Q: A phenylalanine sits among charged side chains on a helix of this target, a PqqD family protein from Bacillus. How does the antibody Fv meet that site?

Target: MLRILLNKDLLVYEENNEMILINMVKNKFYALDYMGTVIWKEIVREKNVKKIIEYICNEFNAEYQEVEDDILNFIFELKKAGVIKIA

Starting Fv: VH: QVQLVQSGAEVKKPGSSVKVSCKASGGSISDYAISWVRQAPGQGLEYLGWIIPDLGYVKYNEKFKGRVTITADKSTSTAYMELSSLRSEDTAVYYCARAEWNTSYGHLGLDYWGQGTMVTVSS VL: DVVMTQSPLSLPVTLGQPASISCRSSQSLLGFNGDNSLYWFQQRPGQSPRRLIYKASNRASGVPDRFSGSGSGTDFTLKISRVEAEDVGVYYCMQSKFRPPTFGQGTKLEIK

The two are predicted to dock like this:
Amino acid sequence: MLRILLNKDLLVYEENNEMILINMVKNKFYALDYMGTVIWKEIVREKNVKKIIEYICNEFNAEYQEVEDDILNFIFELKKAGVIKIA
Amino acid sequence: QVQLVQSGAEVKKPGSSVKVSCKASGGSISDYAISWVRQAPGQGLEYLGWIIPDLGYVKYNEKFKGRVTITADKSTSTAYMELSSLRSEDTAVYYCARAEWNTSYGHLGLDYWGQGTMVTVSS
Amino acid sequence: DVVMTQSPLSLPVTLGQPASISCRSSQSLLGFNGDNSLYWFQQRPGQSPRRLIYKASNRASGVPDRFSGSGSGTDFTLKISRVEAEDVGVYYCMQSKFRPPTFGQGTKLEIK
């Protein structure tokens, strides 16, 4: 279904289990807290959105609908920042 | 600052449909998640559903599933909510609302609200 | 649906004095990420609602620091440290952990 494509011109800074993602071409920044960083690392490893949702549900013993809403909003924000594209 | 401007008030008969528009002024609707909420006269707030136009995703309150349709037209920067089979209890002010960009993820897009559209259903 | 119960429903306050509004959820709003999906809105007379507080305790942009939110799980509070005339209106809490998102019945704040 939805698949994520990572931006090749992305700079990543990680410190203290948090991240800053920088799209150098668009000059946009996106800061990730601890949980955002966890989700981002799964996005890097797994590009299929449904599988990412399932992973987070499993890892955190969380309800699918709660995770789905969070992941979809997160992905939308990352796309707006130019960090990812959706295929 | 992007503002949401809604269509004007409507008077409808029971059994008909209404389609309320919500235009993003000063920007693109594709930059936002858009939610729809209604408020009956003198009553509280009731959530209808939301859309992420850029992703083509829509979710509805199950109470209204089958009667409500939420869409967006990226070319005119406008979101729409259509409610069919209208009843007198559907008389309400209908609001659209959007999120704002920030440095952390969030939900629902209820940061900034349109001015509201009064829909009156009467015989 | 998750029931959101506000107290009081009517809150007359003397100008310059503190105000406190309680919101109780029928289910815990504490999510898997450690956030409480609880929001506060203000609706001034004749106006659209605006968001005051997100995730229980974070002030939205442009909201004066006299507004603060607190609480976790099922019990939440909105406080106004010094009520001003512009604070007149109805205040709603809302949960978004469970579908559908649901609102409290509202608390009408008035200057007495």
């Amino acid at each position: 279904m939805l698949r994520i494509l990572l931006n090749k011109d992305l700079l990543v800074y990680e410190e203290n289990n948090e991240m800053i993602l920088i799209n150098m071409v668009k000059n946009k920044f996106y800061a990730l807290d601890y949980m955002g960083t966890v989700i981002w690392k799964e996005i890097v490893r797994e590009k299929n959105v449904k599988k990412i949702i399932e992973y987070i549900c499993n890892e955190f013993n969380a309800e699918y609908q709660e995770v789905e809403d969070d992941i979809l909003n997160f992905i939308f924000e990352l796309k707006k920042a130019g960090v990812i594209k959706i295929a | 600052q992007v503002q949401l401007v809604q269509s004007g008030a409507e008077v409808k008969k029971p059994g008909s449909s209404v389609k309320v528009s919500c235009k993003a002024s000063g920007g693109s609707i594709s930059d936002y998640a858009i939610s729809w909420v209604r408020q009956a006269p003198g009553q509280g707030l009731e959530y209808l559903g939301w859309i992420i136009p850029d992703l083509g995703y829509v979710k509805y309150n199950e109470k209204f599933k089958g009667r409500v349709t939420i869409t967006a037209d990226k070319s005119t920067s406008t979101a729409y909510m259509e409610l069919s089979s209208l009843r007198s209890e559907d008389t309400a002010v209908y609001y659209c609302a959007r999120a704002e960009w920030n440095t952390s993820y969030g939900h629902l897009g209820l940061d900034y609200w349109g001015q509201g559209t009064m829909v009156t259903v009467s015989s | 649906d998750v029931v959101m119960t506000q107290s009081p429903l009517s809150l007359p306050v003397t100008l310059g004095q503190p105000a406190s509004i309680s919101c109780r959820s029928s289910q815990s709003l504490l999510g898997f990420n450690g956030d409480n999906s609880l929001y506060w809105f203000q609706q001034r007379p004749g106006q659209s609602p605006r968001r005051l507080i997100y995730k229980a305790s974070n002030r939205a942009s442009g909201v004066p620091d006299r507004f603060s939110g607190s609480g976790s799980g099922t019990d939440f509070t909105l406080k106004i440290s010094r009520v001003e005339a512009e604070d007149v209106g109805v205040y709603y809490c809302m949960q978004s952990k469970f579908r559908p998102p649901t609102f409290g019945q509202g608390t009408k704040l008035e200057i007495k």

A: The structures and effects described here come from computation, not experiment. Numbering is sequential along each chain, with no antibody scheme applied. That phenylalanine, target Phe76, lies against CDR-H2, while VL Phe32 of CDR-L1 nestles among target residues including Met35, Ile56 and Val67. VH Lys59 and VL Arg99 pair with an acidic stretch of the target.

Q: What does the first trial, VH p.Tyr32His, do?

A: Tyr32 in CDR-H1 only grazes target Phe76. The mutation is predicted to be neutral, so the starting design remains the parent sequence. Histidine makes the same faint contact, which suggests that neither ring contributes much.

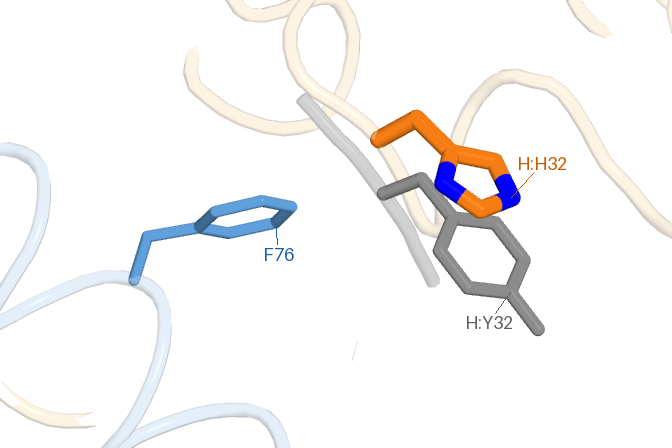
VH p.Tyr32His beside target Phe76, with the old side chain gray, the new one orange and target residues blue. The close-ups each come from a single predicted structure, whose polar contacts are dashed; the text follows the consensus of the predictions, so the two can differ.

Q: And VH p.Asp54Phe?

A: Asp54 in CDR-H2 rests against target Phe76 and Lys79, forming a salt bridge with the lysine. The variant is a far poorer predicted binder and is dropped. It cannot be placed reliably on the target, so its contacts are unknown, but losing the charge pair is a plausible cause.

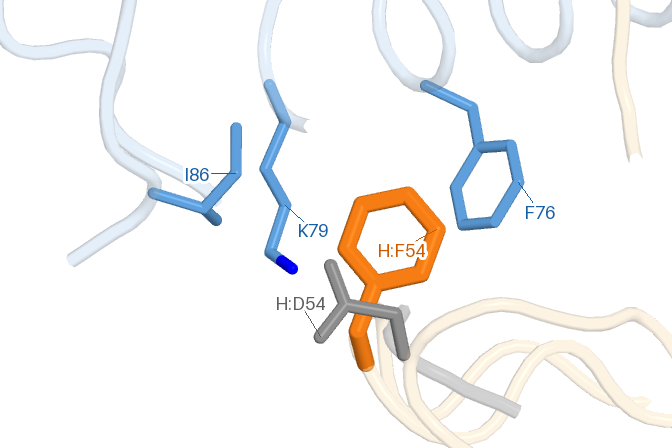
VH p.Asp54Phe with target Phe76, Lys79 and Ile86.

Q: What about VH p.Asp31Arg?

A: Asp31 in CDR-H1 makes a backbone hydrogen bond to target Lys80. Arginine is predicted to be strongly deleterious, and no dependable pose emerges. A backbone bond need not depend on the side chain, so the trouble may be a bulky positive group replacing a negative one near the target's lysines.

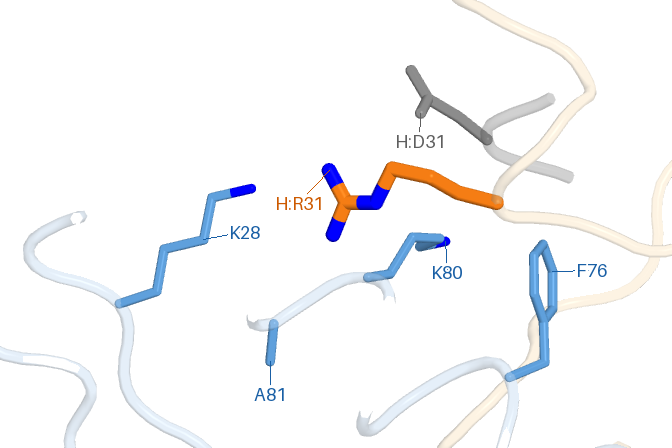
VH p.Asp31Arg laid onto the earlier design's pose, with target Lys28, Phe76, Lys80 and Ala81.

Q: How does VH p.Tyr57Val fare?

A: Tyr57 in CDR-H2 leans on target Leu72. The variant outperforms the parent sequence in silico and takes its place. Valine keeps the Leu72 contact, so a compact, branched hydrophobic group may fit against this leucine more comfortably than a large ring does.

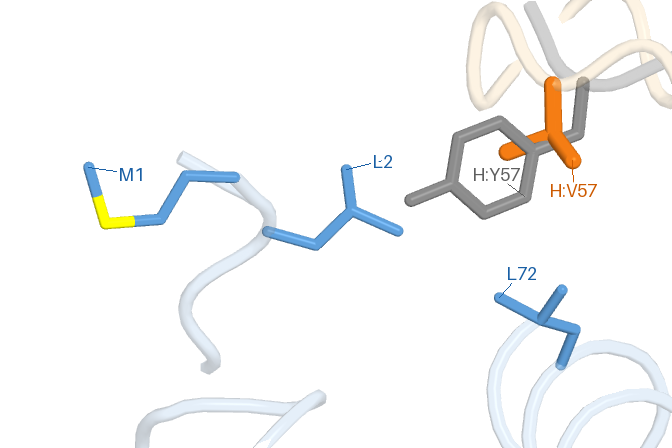
VH p.Tyr57Val with target Met1, Leu2 and Leu72.

Q: With VH Val57 in place, what does VL p.Lys97Asn do?

A: Lys97 in CDR-L3 lies along target Glu66. The variant is predicted to bind more weakly, so lysine stays. Asparagine hardly reaches Glu66, and being shorter and uncharged, it probably gives up both contact and general attraction to this acidic surface.

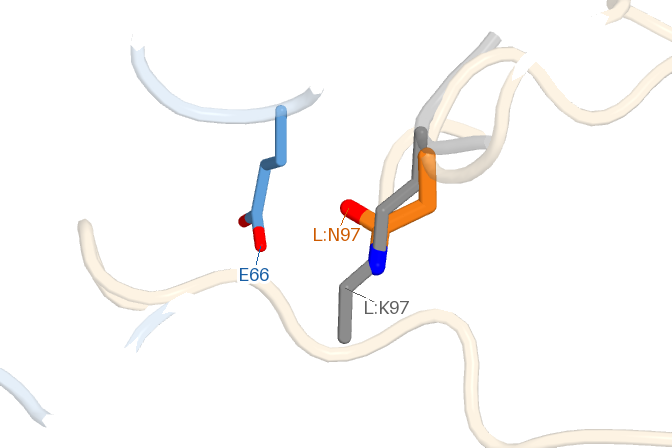
VL p.Lys97Asn with target Glu66.

Q: What happens with VH p.His107Gln?

A: His107 in CDR-H3 has only glancing contact with target Asp70 and Asn73. The mutation is predicted to be harmless, but brings no gain and is not kept. Gln107 makes a backbone hydrogen bond to Asn73, a reminder that an extra modelled bond need not improve a design.

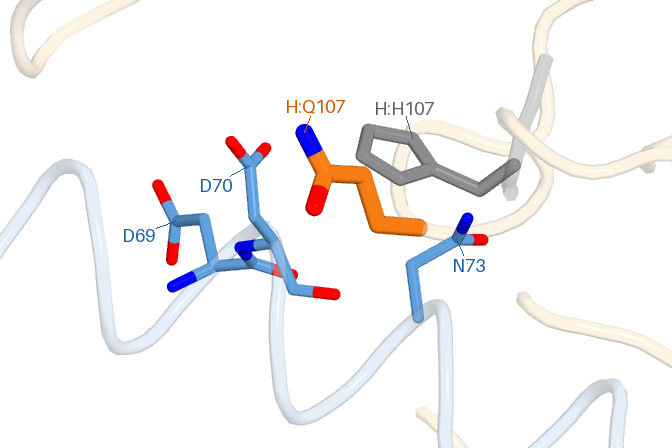
VH p.His107Gln, the old binder laid onto the new pose, with target Asp69, Asp70 and Asn73.

Q: And VL p.Lys97Phe?

A: This again replaces the lysine lying along target Glu66. It underperforms in silico and is set aside. The ring does contact Glu66, and VH Thr103 picks up target Tyr30, but VL Phe32 loses target Val67 and Asp70. Taken with the asparagine result, this suggests that position 97 needs its positive charge, and that bulk is no substitute.

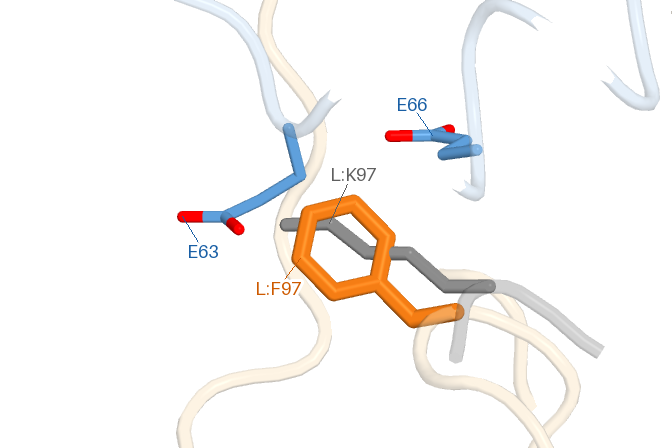
VL p.Lys97Phe with target Glu63 and Glu66.

Q: What does VH p.Asp54Tyr give?

A: Asp54 touches target Phe76 and pairs with target Lys79. Tyrosine is predicted to be harmful, so aspartate remains. The new ring lies against target Phe76, Lys79 and Ile86, while VH Trp101 gains contact with Phe76 and VH Leu55 loses it. Both aromatic replacements remove the salt bridge, and added packing apparently cannot repay that.

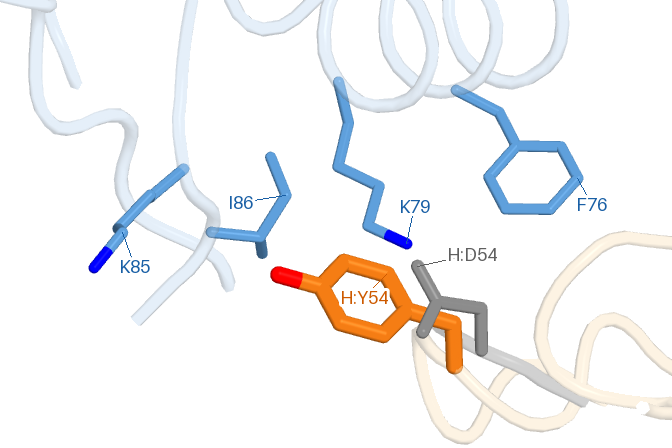
VH p.Asp54Tyr with target Phe76, Lys79, Lys85 and Ile86.

Q: How about VL p.Gly31Asp?

A: Gly31 in CDR-L1 just brushes target Glu66. The variant performs about like the parent sequence in silico and is not adopted. The aspartate sits near the like charges of target Glu66 and Asp70. Meanwhile VL Asn33 gains a hydrogen bond to Asp70, and VL Phe32 loses target Phe60. These effects may roughly cancel.

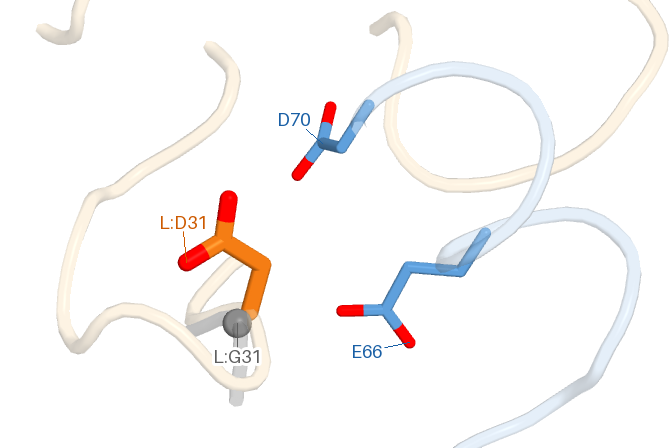
VL p.Gly31Asp with target Glu66 and Asp70.

Q: What follows from VH p.Leu55Gln?

A: In the parent sequence, Leu55 of CDR-H2 sits against target Phe76 and Ile86. The variant is predicted to bind far more weakly and is discarded. Its placement is too uncertain to read contacts from, but a polar amide probably suits this hydrophobic patch much less well than leucine.

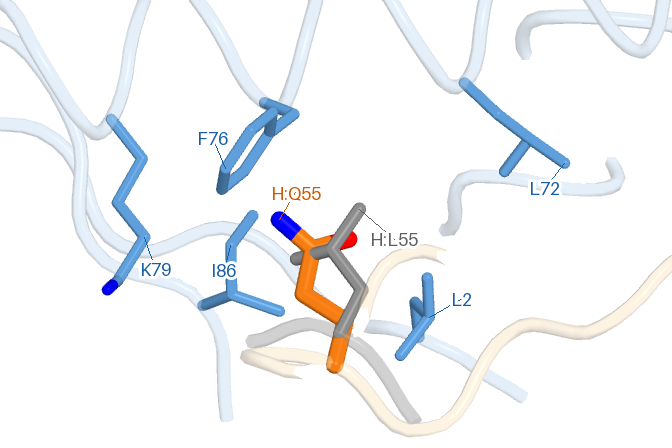
VH p.Leu55Gln with target Leu2, Leu72, Phe76, Lys79 and Ile86.

Q: And VH p.Ser30Met?

A: Ser30 in CDR-H1 is at the fringe of the site, scarcely meeting target Phe76. The mutation is predicted to be beneficial and joins VH Val57 in the parent sequence. Methionine's contact with Phe76 is just as marginal, so the contacts do not explain the gain.

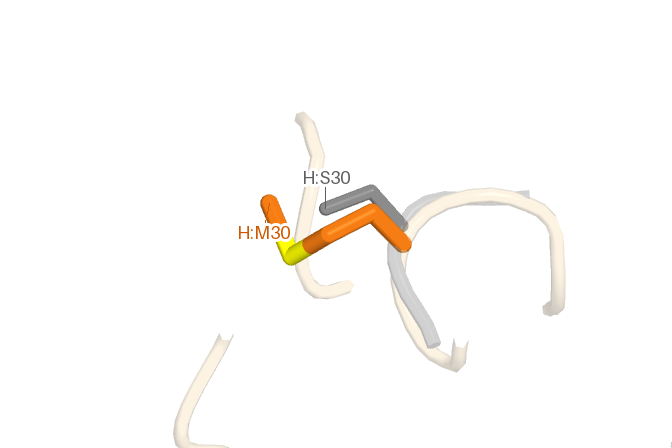
VH p.Ser30Met, with no target residue close enough to be drawn.

Q: What does VH p.Ala33Tyr do on that background?

A: Ala33 in CDR-H1 lightly touches target Asn73 and Phe76. The result is a poorer predicted binder, and alanine stays. Tyrosine presses against Asn73, but VH Ile52 loses target Leu72. The large ring may gain its own contact by disturbing the neighbouring loop.

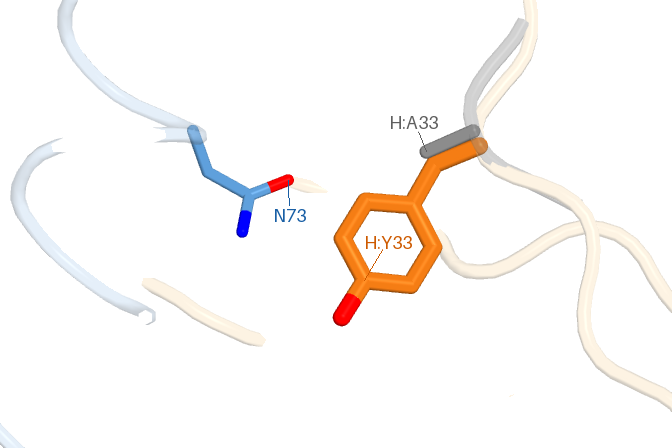
VH p.Ala33Tyr with target Asn73.

Q: What about VH p.Trp101Asn?

A: In the current parent sequence, Trp101 of CDR-H3 lies against target Asp70 and Asn73 and hydrogen-bonds to the latter. The mutation is predicted to be neutral and is not carried forward. Asparagine only skims target Glu77 and Lys80, so the tryptophan's contacts seem to be worth less than its size suggests.

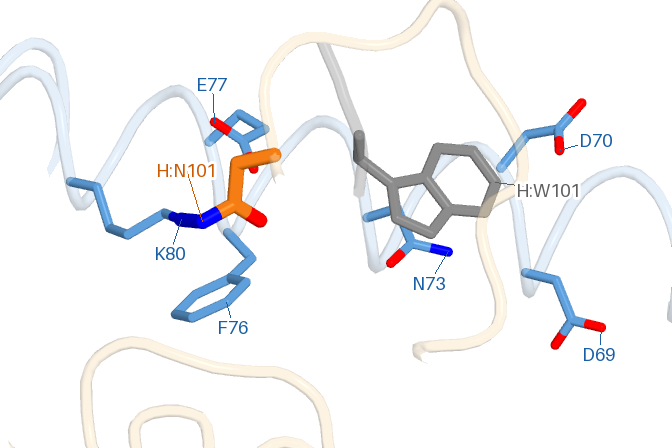
VH p.Trp101Asn with target Asp69, Asp70, Asn73, Phe76, Glu77 and Lys80.

Q: How does VL p.Asn33Arg turn out?

A: Asn33 in CDR-L1 contacts target Met35. The variant is predicted to bind more tightly and becomes the parent sequence. Arginine keeps Met35 and reaches target Asp70 to form a salt bridge. Elsewhere, VH Ser104 gains a hydrogen bond to the backbone of target Asp33, and VL Phe32 loses target Phe60. Arginine likely suits this spot because its long stem can lie against methionine while its charged tip meets the acid.

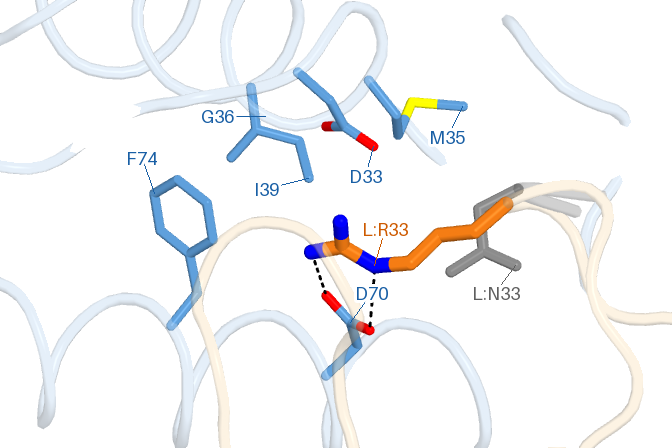
VL p.Asn33Arg with target Asp33, Met35, Gly36, Ile39, Asp70 and Phe74.

Q: And VH p.Trp101Lys?

A: Trp101 now touches target Asp70, Asn73 and Glu77, still hydrogen-bonding to Asn73. Lysine comes out about level in silico, leaving the parent sequence unchanged. It makes only slight contact with target Lys80. VH Ile52 loses target Asn73, VH Thr103 loses target Phe74, and the VH Ser104 bond to target Asp33 disappears. The contacts do not explain why these losses cost so little.

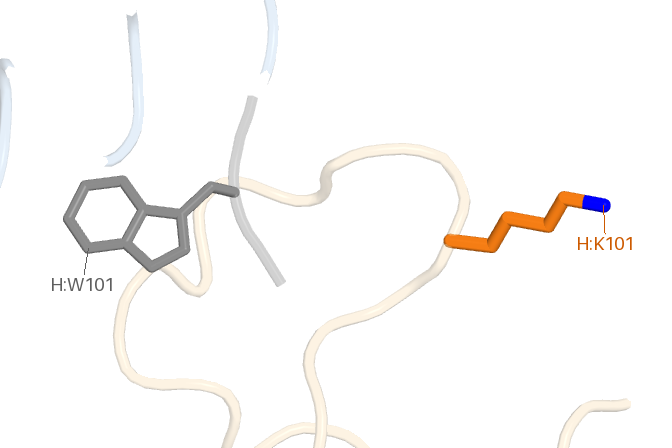
VH p.Trp101Lys, the old binder laid onto the new pose, with no target residue close enough to be drawn.

Q: What does VH p.Trp101Ala do?

A: It removes the same ring from target Asp70, Asn73 and Glu77. This too is predicted to be harmless, with no advantage, so tryptophan stays. Alanine is barely within reach of target Glu77 and Lys80. VH His107 gains contact with target Asp69 as VH Trp50 loses it, and VH Ile52 and Thr103 again lose target Asn73 and Phe74, respectively. With three such different replacements tolerated, position 101 appears permissive.

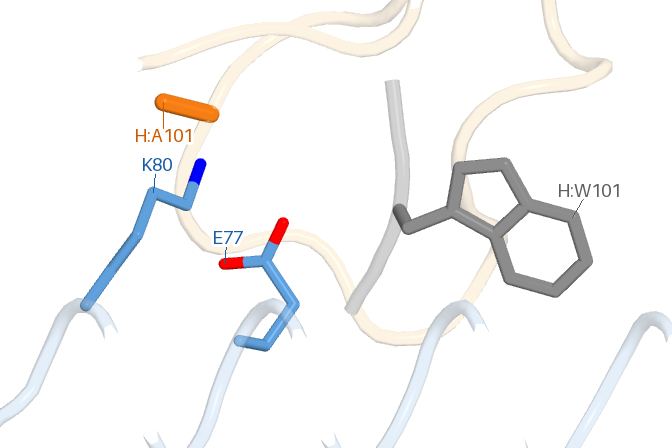
VH p.Trp101Ala, the old binder laid onto the new pose, with target Glu77 and Lys80.

Q: Which design ranks best overall?

A: The one carrying VH p.Ser30Met/p.Tyr57Val and VL p.Asn33Arg. It is a far better predicted binder than the start, and its interface is modelled with confidence.

Its sequence: VH: QVQLVQSGAEVKKPGSSVKVSCKASGGSIMDYAISWVRQAPGQGLEYLGWIIPDLGVVKYNEKFKGRVTITADKSTSTAYMELSSLRSEDTAVYYCARAEWNTSYGHLGLDYWGQGTMVTVSS VL: DVVMTQSPLSLPVTLGQPASISCRSSQSLLGFRGDNSLYWFQQRPGQSPRRLIYKASNRASGVPDRFSGSGSGTDFTLKISRVEAEDVGVYYCMQSKFRPPTFGQGTKLEIK

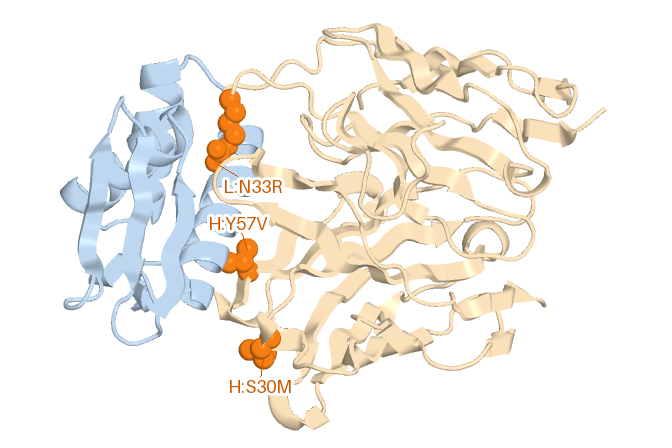
The whole final complex, with the target pale blue, the binder pale orange and the side chains that differ from the start as orange spheres.

Q: So what does this target want from a binder?

A: The predictions favor hydrophobic side chains over target Leu72 and Phe76, supplied by VH Ile52, Leu55 and a compact Val57, with VH Asp54 alongside to pair with target Lys79. They also favor aspartate over arginine at VH 31, near target Lys80. Along the target's acidic stretch they favor positive side chains: VL Lys97 at Glu66, VL Arg33 at Asp70, VH Lys59 at Glu68, and VL Arg99 at Glu68 and Asp69. VL Phe32 provides an aromatic anchor, although its role, like those of VH Ile52, VH Lys59 and VL Arg99, is inferred from contacts alone. Methionine is favored at VH 30 for no evident structural reason, while VH 32, 101 and 107 and VL 31 tolerate the replacements tried.

The predictions disfavor a polar amide at VH 55, a bulky ring at VH 33, and giving up the charge at VH 54 or VL 97, even for an aromatic side chain that still touches the target.